The target is Sulfurtransferase TusB, from Archaea.

Target sequence: MPKSAFIILKSPQELDPTHTMKRFADSKDASAILLEDGVYQALVDGPSRKLKESAHEVLVSKEDLEARGFGPSDLKAGSAVEYADIVDCIMERTERTITV

Starting nanobody, numbered sequentially like the target: QVQLQESGGGLVQAGGSLRLSCAASGRTSSLRTMGWFRQAPGKEREFVAAVRLRSGSTYYADSVKGRFTISRDNAKNTVFLQMNSLKPEDTAVYYCAGMDYLNPPDTEEEYDYWGKGTQVTVSS

Modelled complex:
């Protein structure tokens, strides 16, 4: 299965992105990228556990996290990263990008 | 296959400074994060500092924040730990570690590559 980056823009109240992620990639081939309201997926226990099971790497926009009043210590999954790390994931480490 | 080699450890008086180096060799193009952990006698290994090799973002344990600085020289595949204002409690074996991903930098289980360690001893 091709290494895939999944861009997640919606909160856990809006969708469970792991259904689509599992359909298109094994967890060892999946990187989750949380942007905008997608950062909330990594702030809540249930959604965070599902993400960790569905992706080997969870990248959370530091900018979007801080804009919503949270910091890296609030994350229950993944790590807070800069734009350059997100670009590296999309352009250098994965073969396709899927917006969920 | 990535090999990590630490250098720069030694004996220093409290209040002094040391600079540790970690040189990476092998398939280094896949490395994304390098960091430092330390283990004092009889204690568990603990996170010290890390740097993301592409963005330059840095992370520090609270116990070293403001005293230690991590930096990188990507051209030489080398990461440095500048340790200032050293205290006897900083005495430990310091390990360089690396991973191919951007998983949490303070979680030792996320690191795939480890150096053999270098002793730092801070005398009073």

Every structure and binding effect described here is computed, not measured.

## Step 1: Positions 57 and 101

With S to D at position 57 and Y to W at position 101 of the binder, predicted affinity falls sharply. Originally, S57 grazes target E82 and D85, while Y101 rests against target H56 and E57. The variant has no reliable pose. Aspartate may repel those acidic neighbours, but the bulky tryptophan could also be responsible.

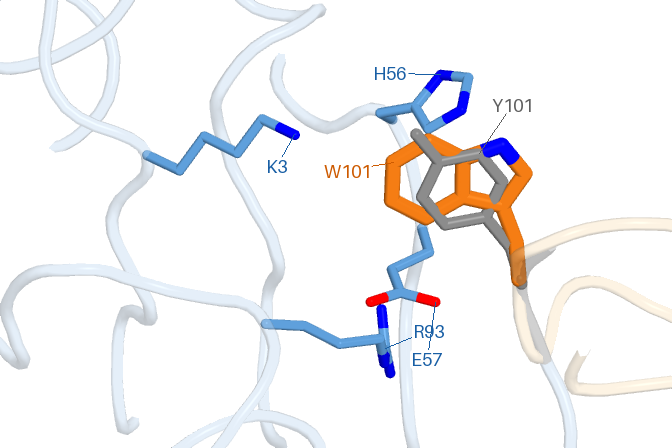
Y to W at position 101 near target H56 and E57, with the old side chain gray, the new one orange and target residues blue. Throughout, dashed lines are the polar contacts of just the one model drawn; the text counts only contacts that most of the models share.

## Step 2: Positions 59 and 102

Predicted affinity falls with Y to I at position 59 and L to F at position 102. Isoleucine gives up the tyrosine's hydrogen bond to the backbone of target A80. Phenylalanine keeps the leucine's backbone hydrogen bonds to target E57 and S79 and its packing against L59, V81 and D85, and also reaches R93. Either substitution could account for the decline.

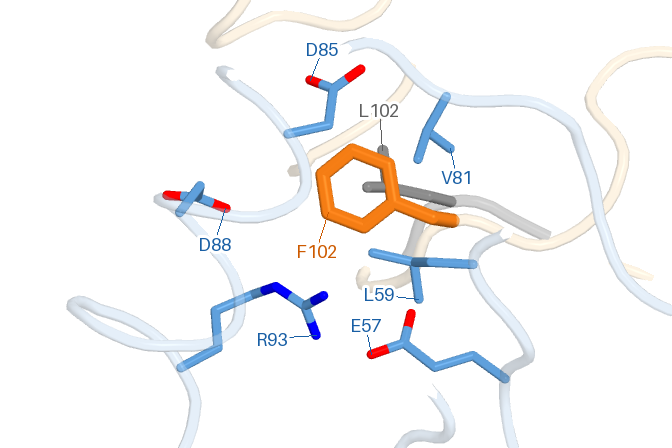
L to F at position 102, with target L59, V81, D85 and R93.

## Step 3: Position 32

R to H at position 32 brings a large fall in predicted affinity. The binder's R32, in CDR1, lies against target D88 and R93, forming a salt bridge with D88 despite the like charge of R93. With histidine, shorter and mostly neutral, no dependable pose emerges, suggesting that arginine anchors the complex.

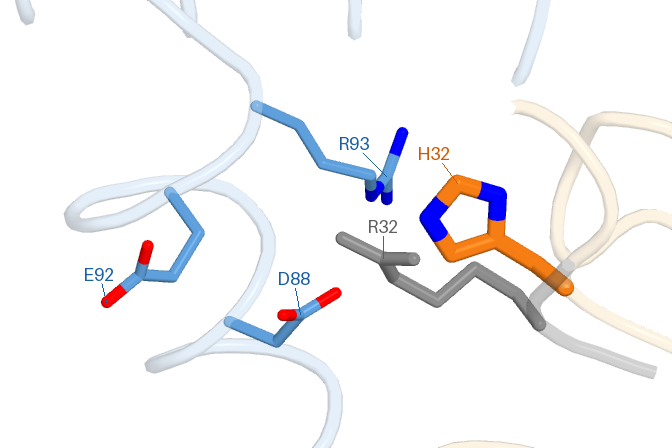
R to H at position 32, with target D88, E92 and R93.

## Step 4: Position 104

Predicted affinity drops steeply on changing P to L at position 104. This CDR3 proline only brushes target G78 and S79, yet the variant cannot be placed confidently. Proline's rigid ring may matter for the loop's shape.

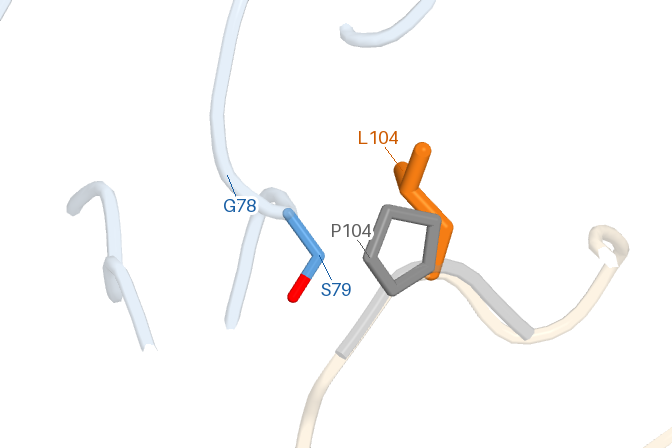
P to L at position 104, beside target G78 and S79.

## Step 5: Positions 57 and 102

Combining S to R at position 57 with L to I at position 102 makes predicted affinity fall heavily. No trustworthy pose remains. Arginine might crowd the space near target E82 and D85, or isoleucine's earlier branching might fit poorly against target L59 and V81.

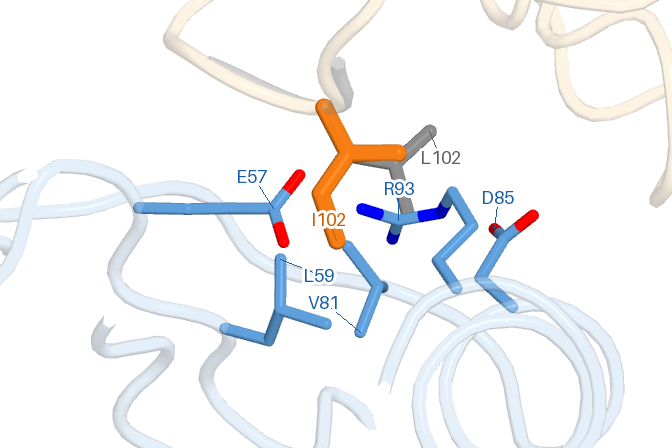
L to I at position 102, overlaid on the earlier pose, with target L59, V81 and D85.

## Step 6: Positions 29 and 52

With S to R at position 29 and R to Y at position 52, predicted affinity rises. Neither residue at 29 makes lasting contact with the target, and in CDR2, Y52 hydrogen-bonds to target S79 just as arginine did. These contacts do not explain the gain. Both substitutions carry forward into the current lead.

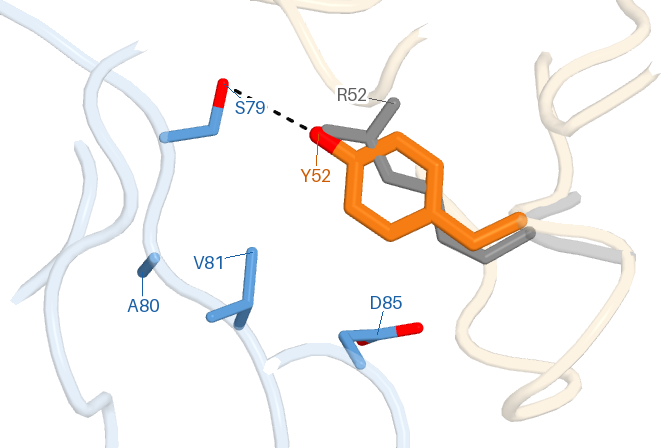
R to Y at position 52, with target S79, V81 and D85.

## Step 7: Position 59

Y to T at position 59 raises predicted affinity and joins the current lead. Threonine loses the hydrogen bond to the backbone of target A80 and gains no stable contact. The improvement is unexplained, but that bond appears dispensable, which casts suspicion on F102 in step 2.

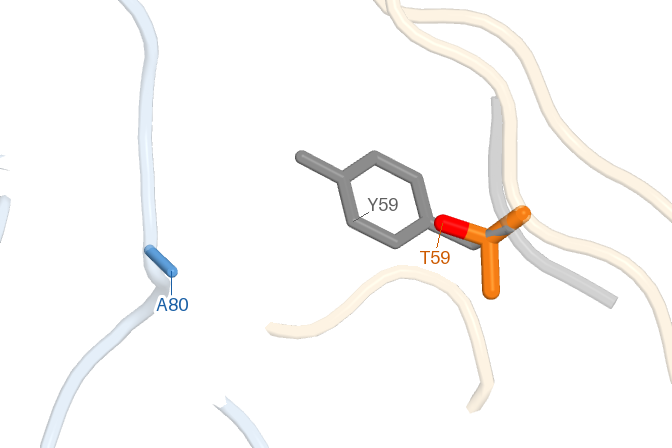
Y to T at position 59, near target A80.

## Step 8: Position 101

Predicted affinity holds roughly steady with Y to F at position 101. Both rings sit against target H56 and E57, so the hydroxyl seems to add little. The current lead keeps tyrosine.

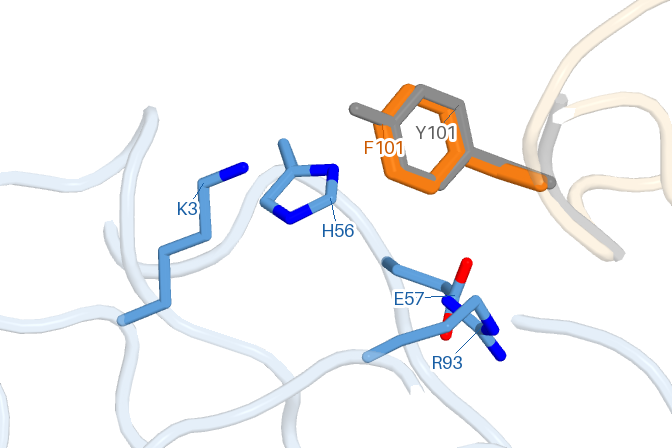
Y to F at position 101, with target H56 and E57.

## Step 9: Position 54

Changing R to I at position 54 makes predicted affinity rise. Arginine formed a salt bridge with target D88; isoleucine instead packs against both A84 and D88, and the binder's S55 gains a backbone hydrogen bond to target D85. A compact hydrophobic side chain may let CDR2 settle closer to this helix. I54 enters the current lead.

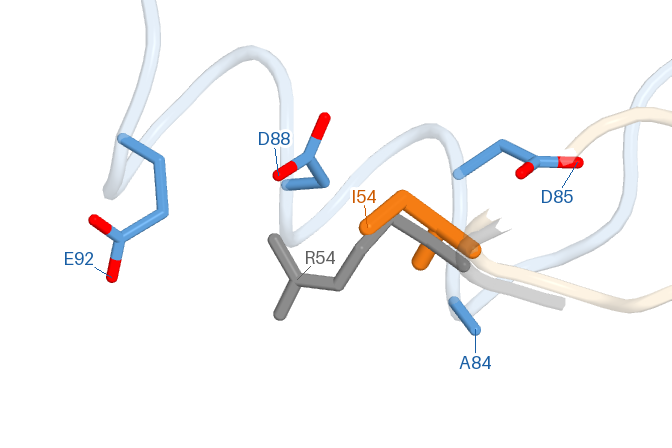
R to I at position 54, with target A84, D85 and D88.

## Step 10: Positions 100 and 102

Predicted affinity falls a long way with D to Y at position 100 and L to H at position 102. The binder's D100 skims target R93, whereas tyrosine has no persistent contact. Histidine adds hydrogen bonds to target D85 and R93 but loses leucine's packing against target L59. Polar bonds may be a poor trade for hydrophobic contact, though removing the aspartate could also contribute.

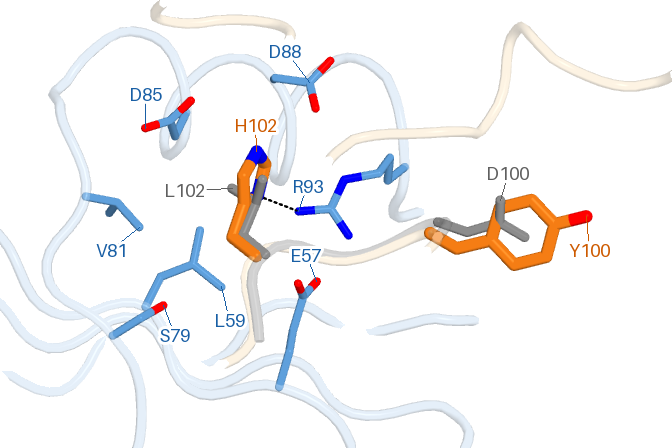
L to H at position 102 and D to Y at position 100, with target L59, D85 and R93.

## Step 11: Position 101

Y to H at position 101 leaves predicted affinity about level. Histidine gives up tyrosine's packing against target H56 and E57 and only grazes E57 and R93, so that packing seems to count for little. The current lead stands.

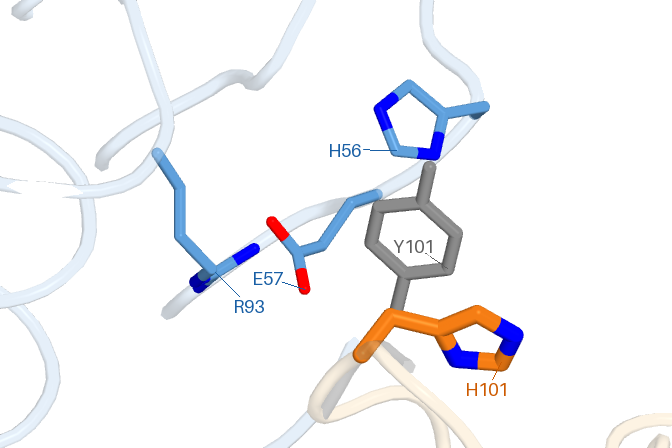
Y to H at position 101, with target H56, E57 and R93.

## Step 12: Position 54

A steep fall in predicted affinity follows I to F at position 54. Phenylalanine still lies against target A84 and D88, but the binder's S55 loses its backbone hydrogen bond to target D85. That bond is also missing with arginine at 54, so larger side chains may hold the loop away.

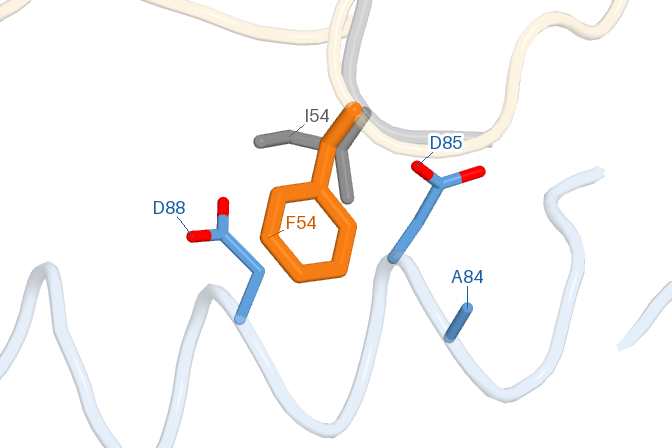
I to F at position 54, with target A84, D85 and D88.

## Step 13: Positions 101 and 103

Predicted affinity rises with Y to L at position 101 and N to P at position 103. Leucine keeps contact with target H56 but not E57. Asparagine's hydrogen bond to the backbone of target H56 gives way to one between proline's backbone and target S79. The binder's Y52 now packs against target D85, while its L102 loses the backbone bond to target E57. Proline may stiffen CDR3 in a useful shape, but the two effects cannot be separated. This variant becomes the current lead.

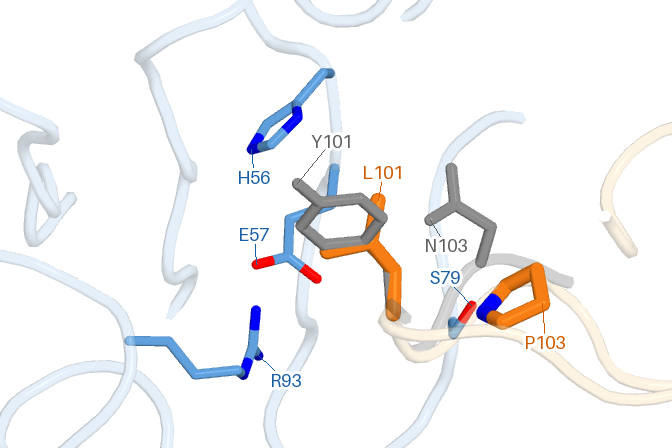
Y to L at position 101 and N to P at position 103, with target H56, E57 and S79.

## Step 14: Position 101

After L to M at position 101, predicted affinity is essentially unchanged. Methionine reaches target E57 as well as H56, to no evident benefit, and leucine stays.

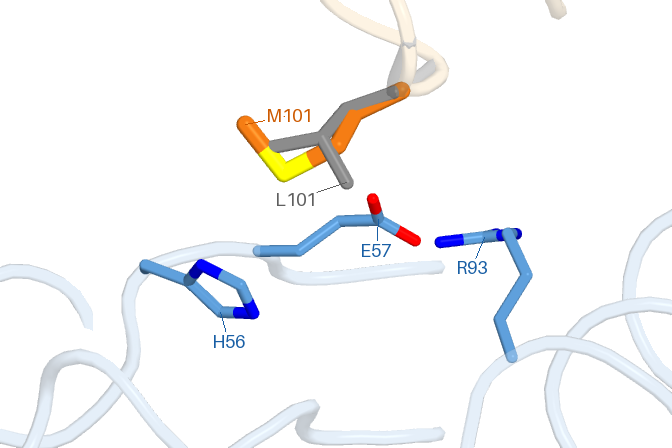
L to M at position 101, with target H56 and E57.

## Step 15: Positions 55 and 104

Pairing S to Y at position 55 with P to V at position 104 sends predicted affinity sharply down. The binder's S55 tucks against target E82 and hydrogen-bonds to D85 through both backbone and side chain. The variant's pose is uncertain. Losing serine could explain this, but so could replacing P104, as step 4 shows.

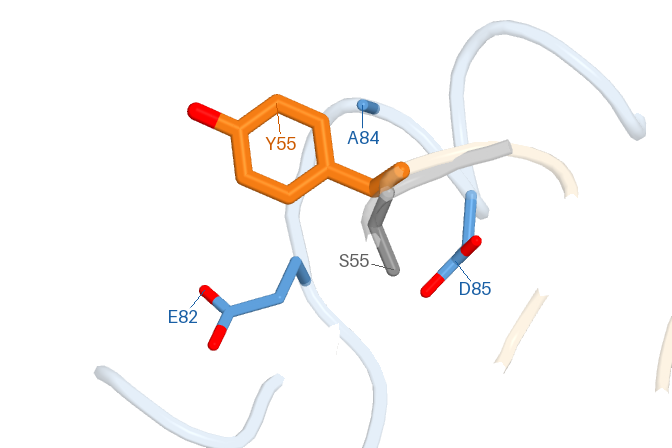
S to Y at position 55, overlaid on the earlier pose, with target E82, A84 and D85.

## Step 16: Positions 32 and 55

Predicted affinity falls markedly with R to Y at position 32 and S to A at position 55. No reliable pose is found. Tyrosine cannot form arginine's salt bridge with target D88, and alanine lacks the hydroxyl that serine offers target D85. Either loss might be enough.

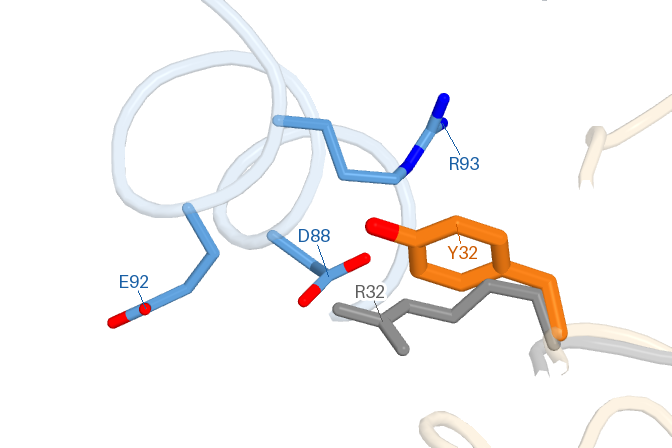
R to Y at position 32, overlaid on the earlier pose, with target D88 and R93.

## Step 17: Positions 102 and 103

L to F at position 102 with P to Y at position 103 lowers predicted affinity greatly. Existing contacts at both positions survive, F102 regains the backbone bond to target E57, and Y103 bonds to the backbone of target H56. The binder's P104 now packs against target G78, but its Y52 leaves target D85. The two rings may shift the binder into a poorer fit despite the added bonds.

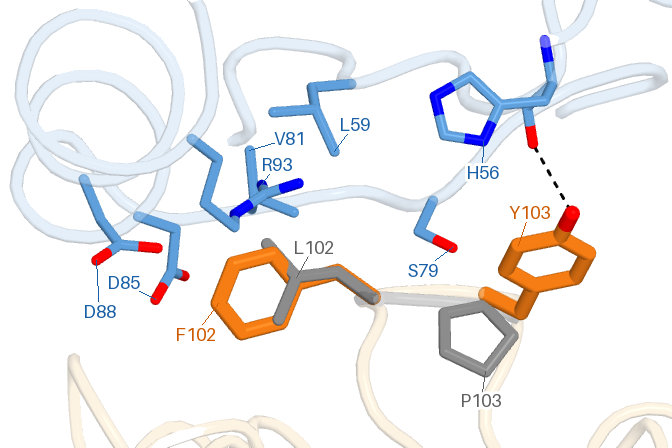
L to F at position 102 and P to Y at position 103, with target H56, L59, S79 and D85.

## Step 18: Position 32

With R to K at position 32, predicted affinity plunges. Lysine keeps the salt bridge to target D88 and still lies against R93, but no longer packs against D88, and the binder's Y52 loses its packing on target D85. Charge alone seems insufficient; arginine's broad, flat tip probably matters too.

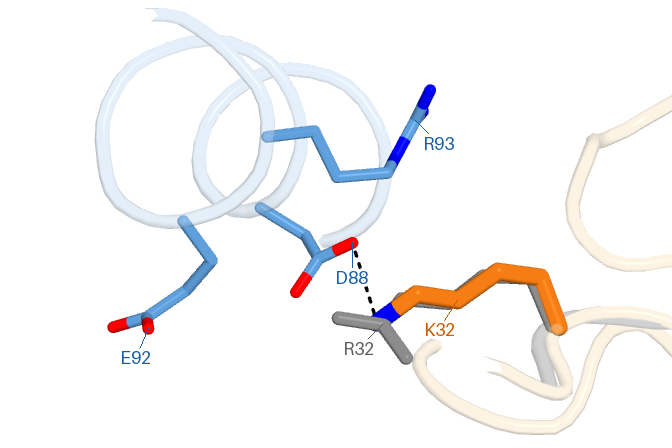
R to K at position 32, with target D88 and R93.

## Step 19: Positions 55 and 103

Predicted affinity falls far with S to W at position 55 and P to T at position 103. The variant has no convincing pose. Tryptophan may be too large for serine's spot beside target E82 and D85, while threonine may loosen the loop where proline bonds to target S79.

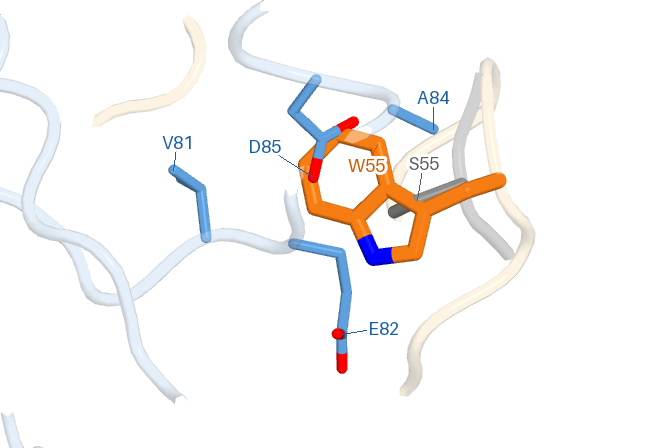
S to W at position 55, overlaid on the earlier pose, with target V81, E82 and D85.

## What this target wants

The best design comes from step 13 and carries R29, Y52, I54, T59, L101 and P103. Its modelled interface is confident, and its predicted affinity is far above the starting nanobody's.

Final sequence: QVQLQESGGGLVQAGGSLRLSCAASGRTRSLRTMGWFRQAPGKEREFVAAVYLISGSTTYADSVKGRFTISRDNAKNTVFLQMNSLKPEDTAVYYCAGMDLLPPPDTEEEYDYWGKGTQVTVSS

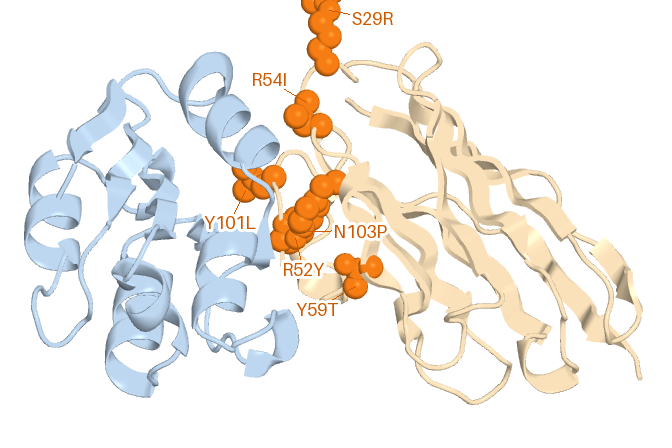
The final complex, with the target pale blue, the binder pale orange and side chains that differ from the start as orange spheres.

The predictions favor arginine at binder position 32, against target D88, and compact, hydrophobic isoleucine at 54, against target A84 and D88. They also favor serine at 55, hydrogen-bonded to target D85, and leucine at 102, on target L59 and V81, although those two are only ever replaced alongside other substitutions. Tyrosine at 52 covers target V81 and D85, and prolines at 103 and 104 probably shape CDR3 beside target S79. Position 101 tolerates several side chains, and 59 needs no target contact.

The predictions argue against replacing R32, even with lysine, putting leucine at 104, or adding aromatic bulk at 54 and, less certainly, at 55 and 102. On this surface, a close fit appears to matter more than extra hydrogen bonds or salt bridges.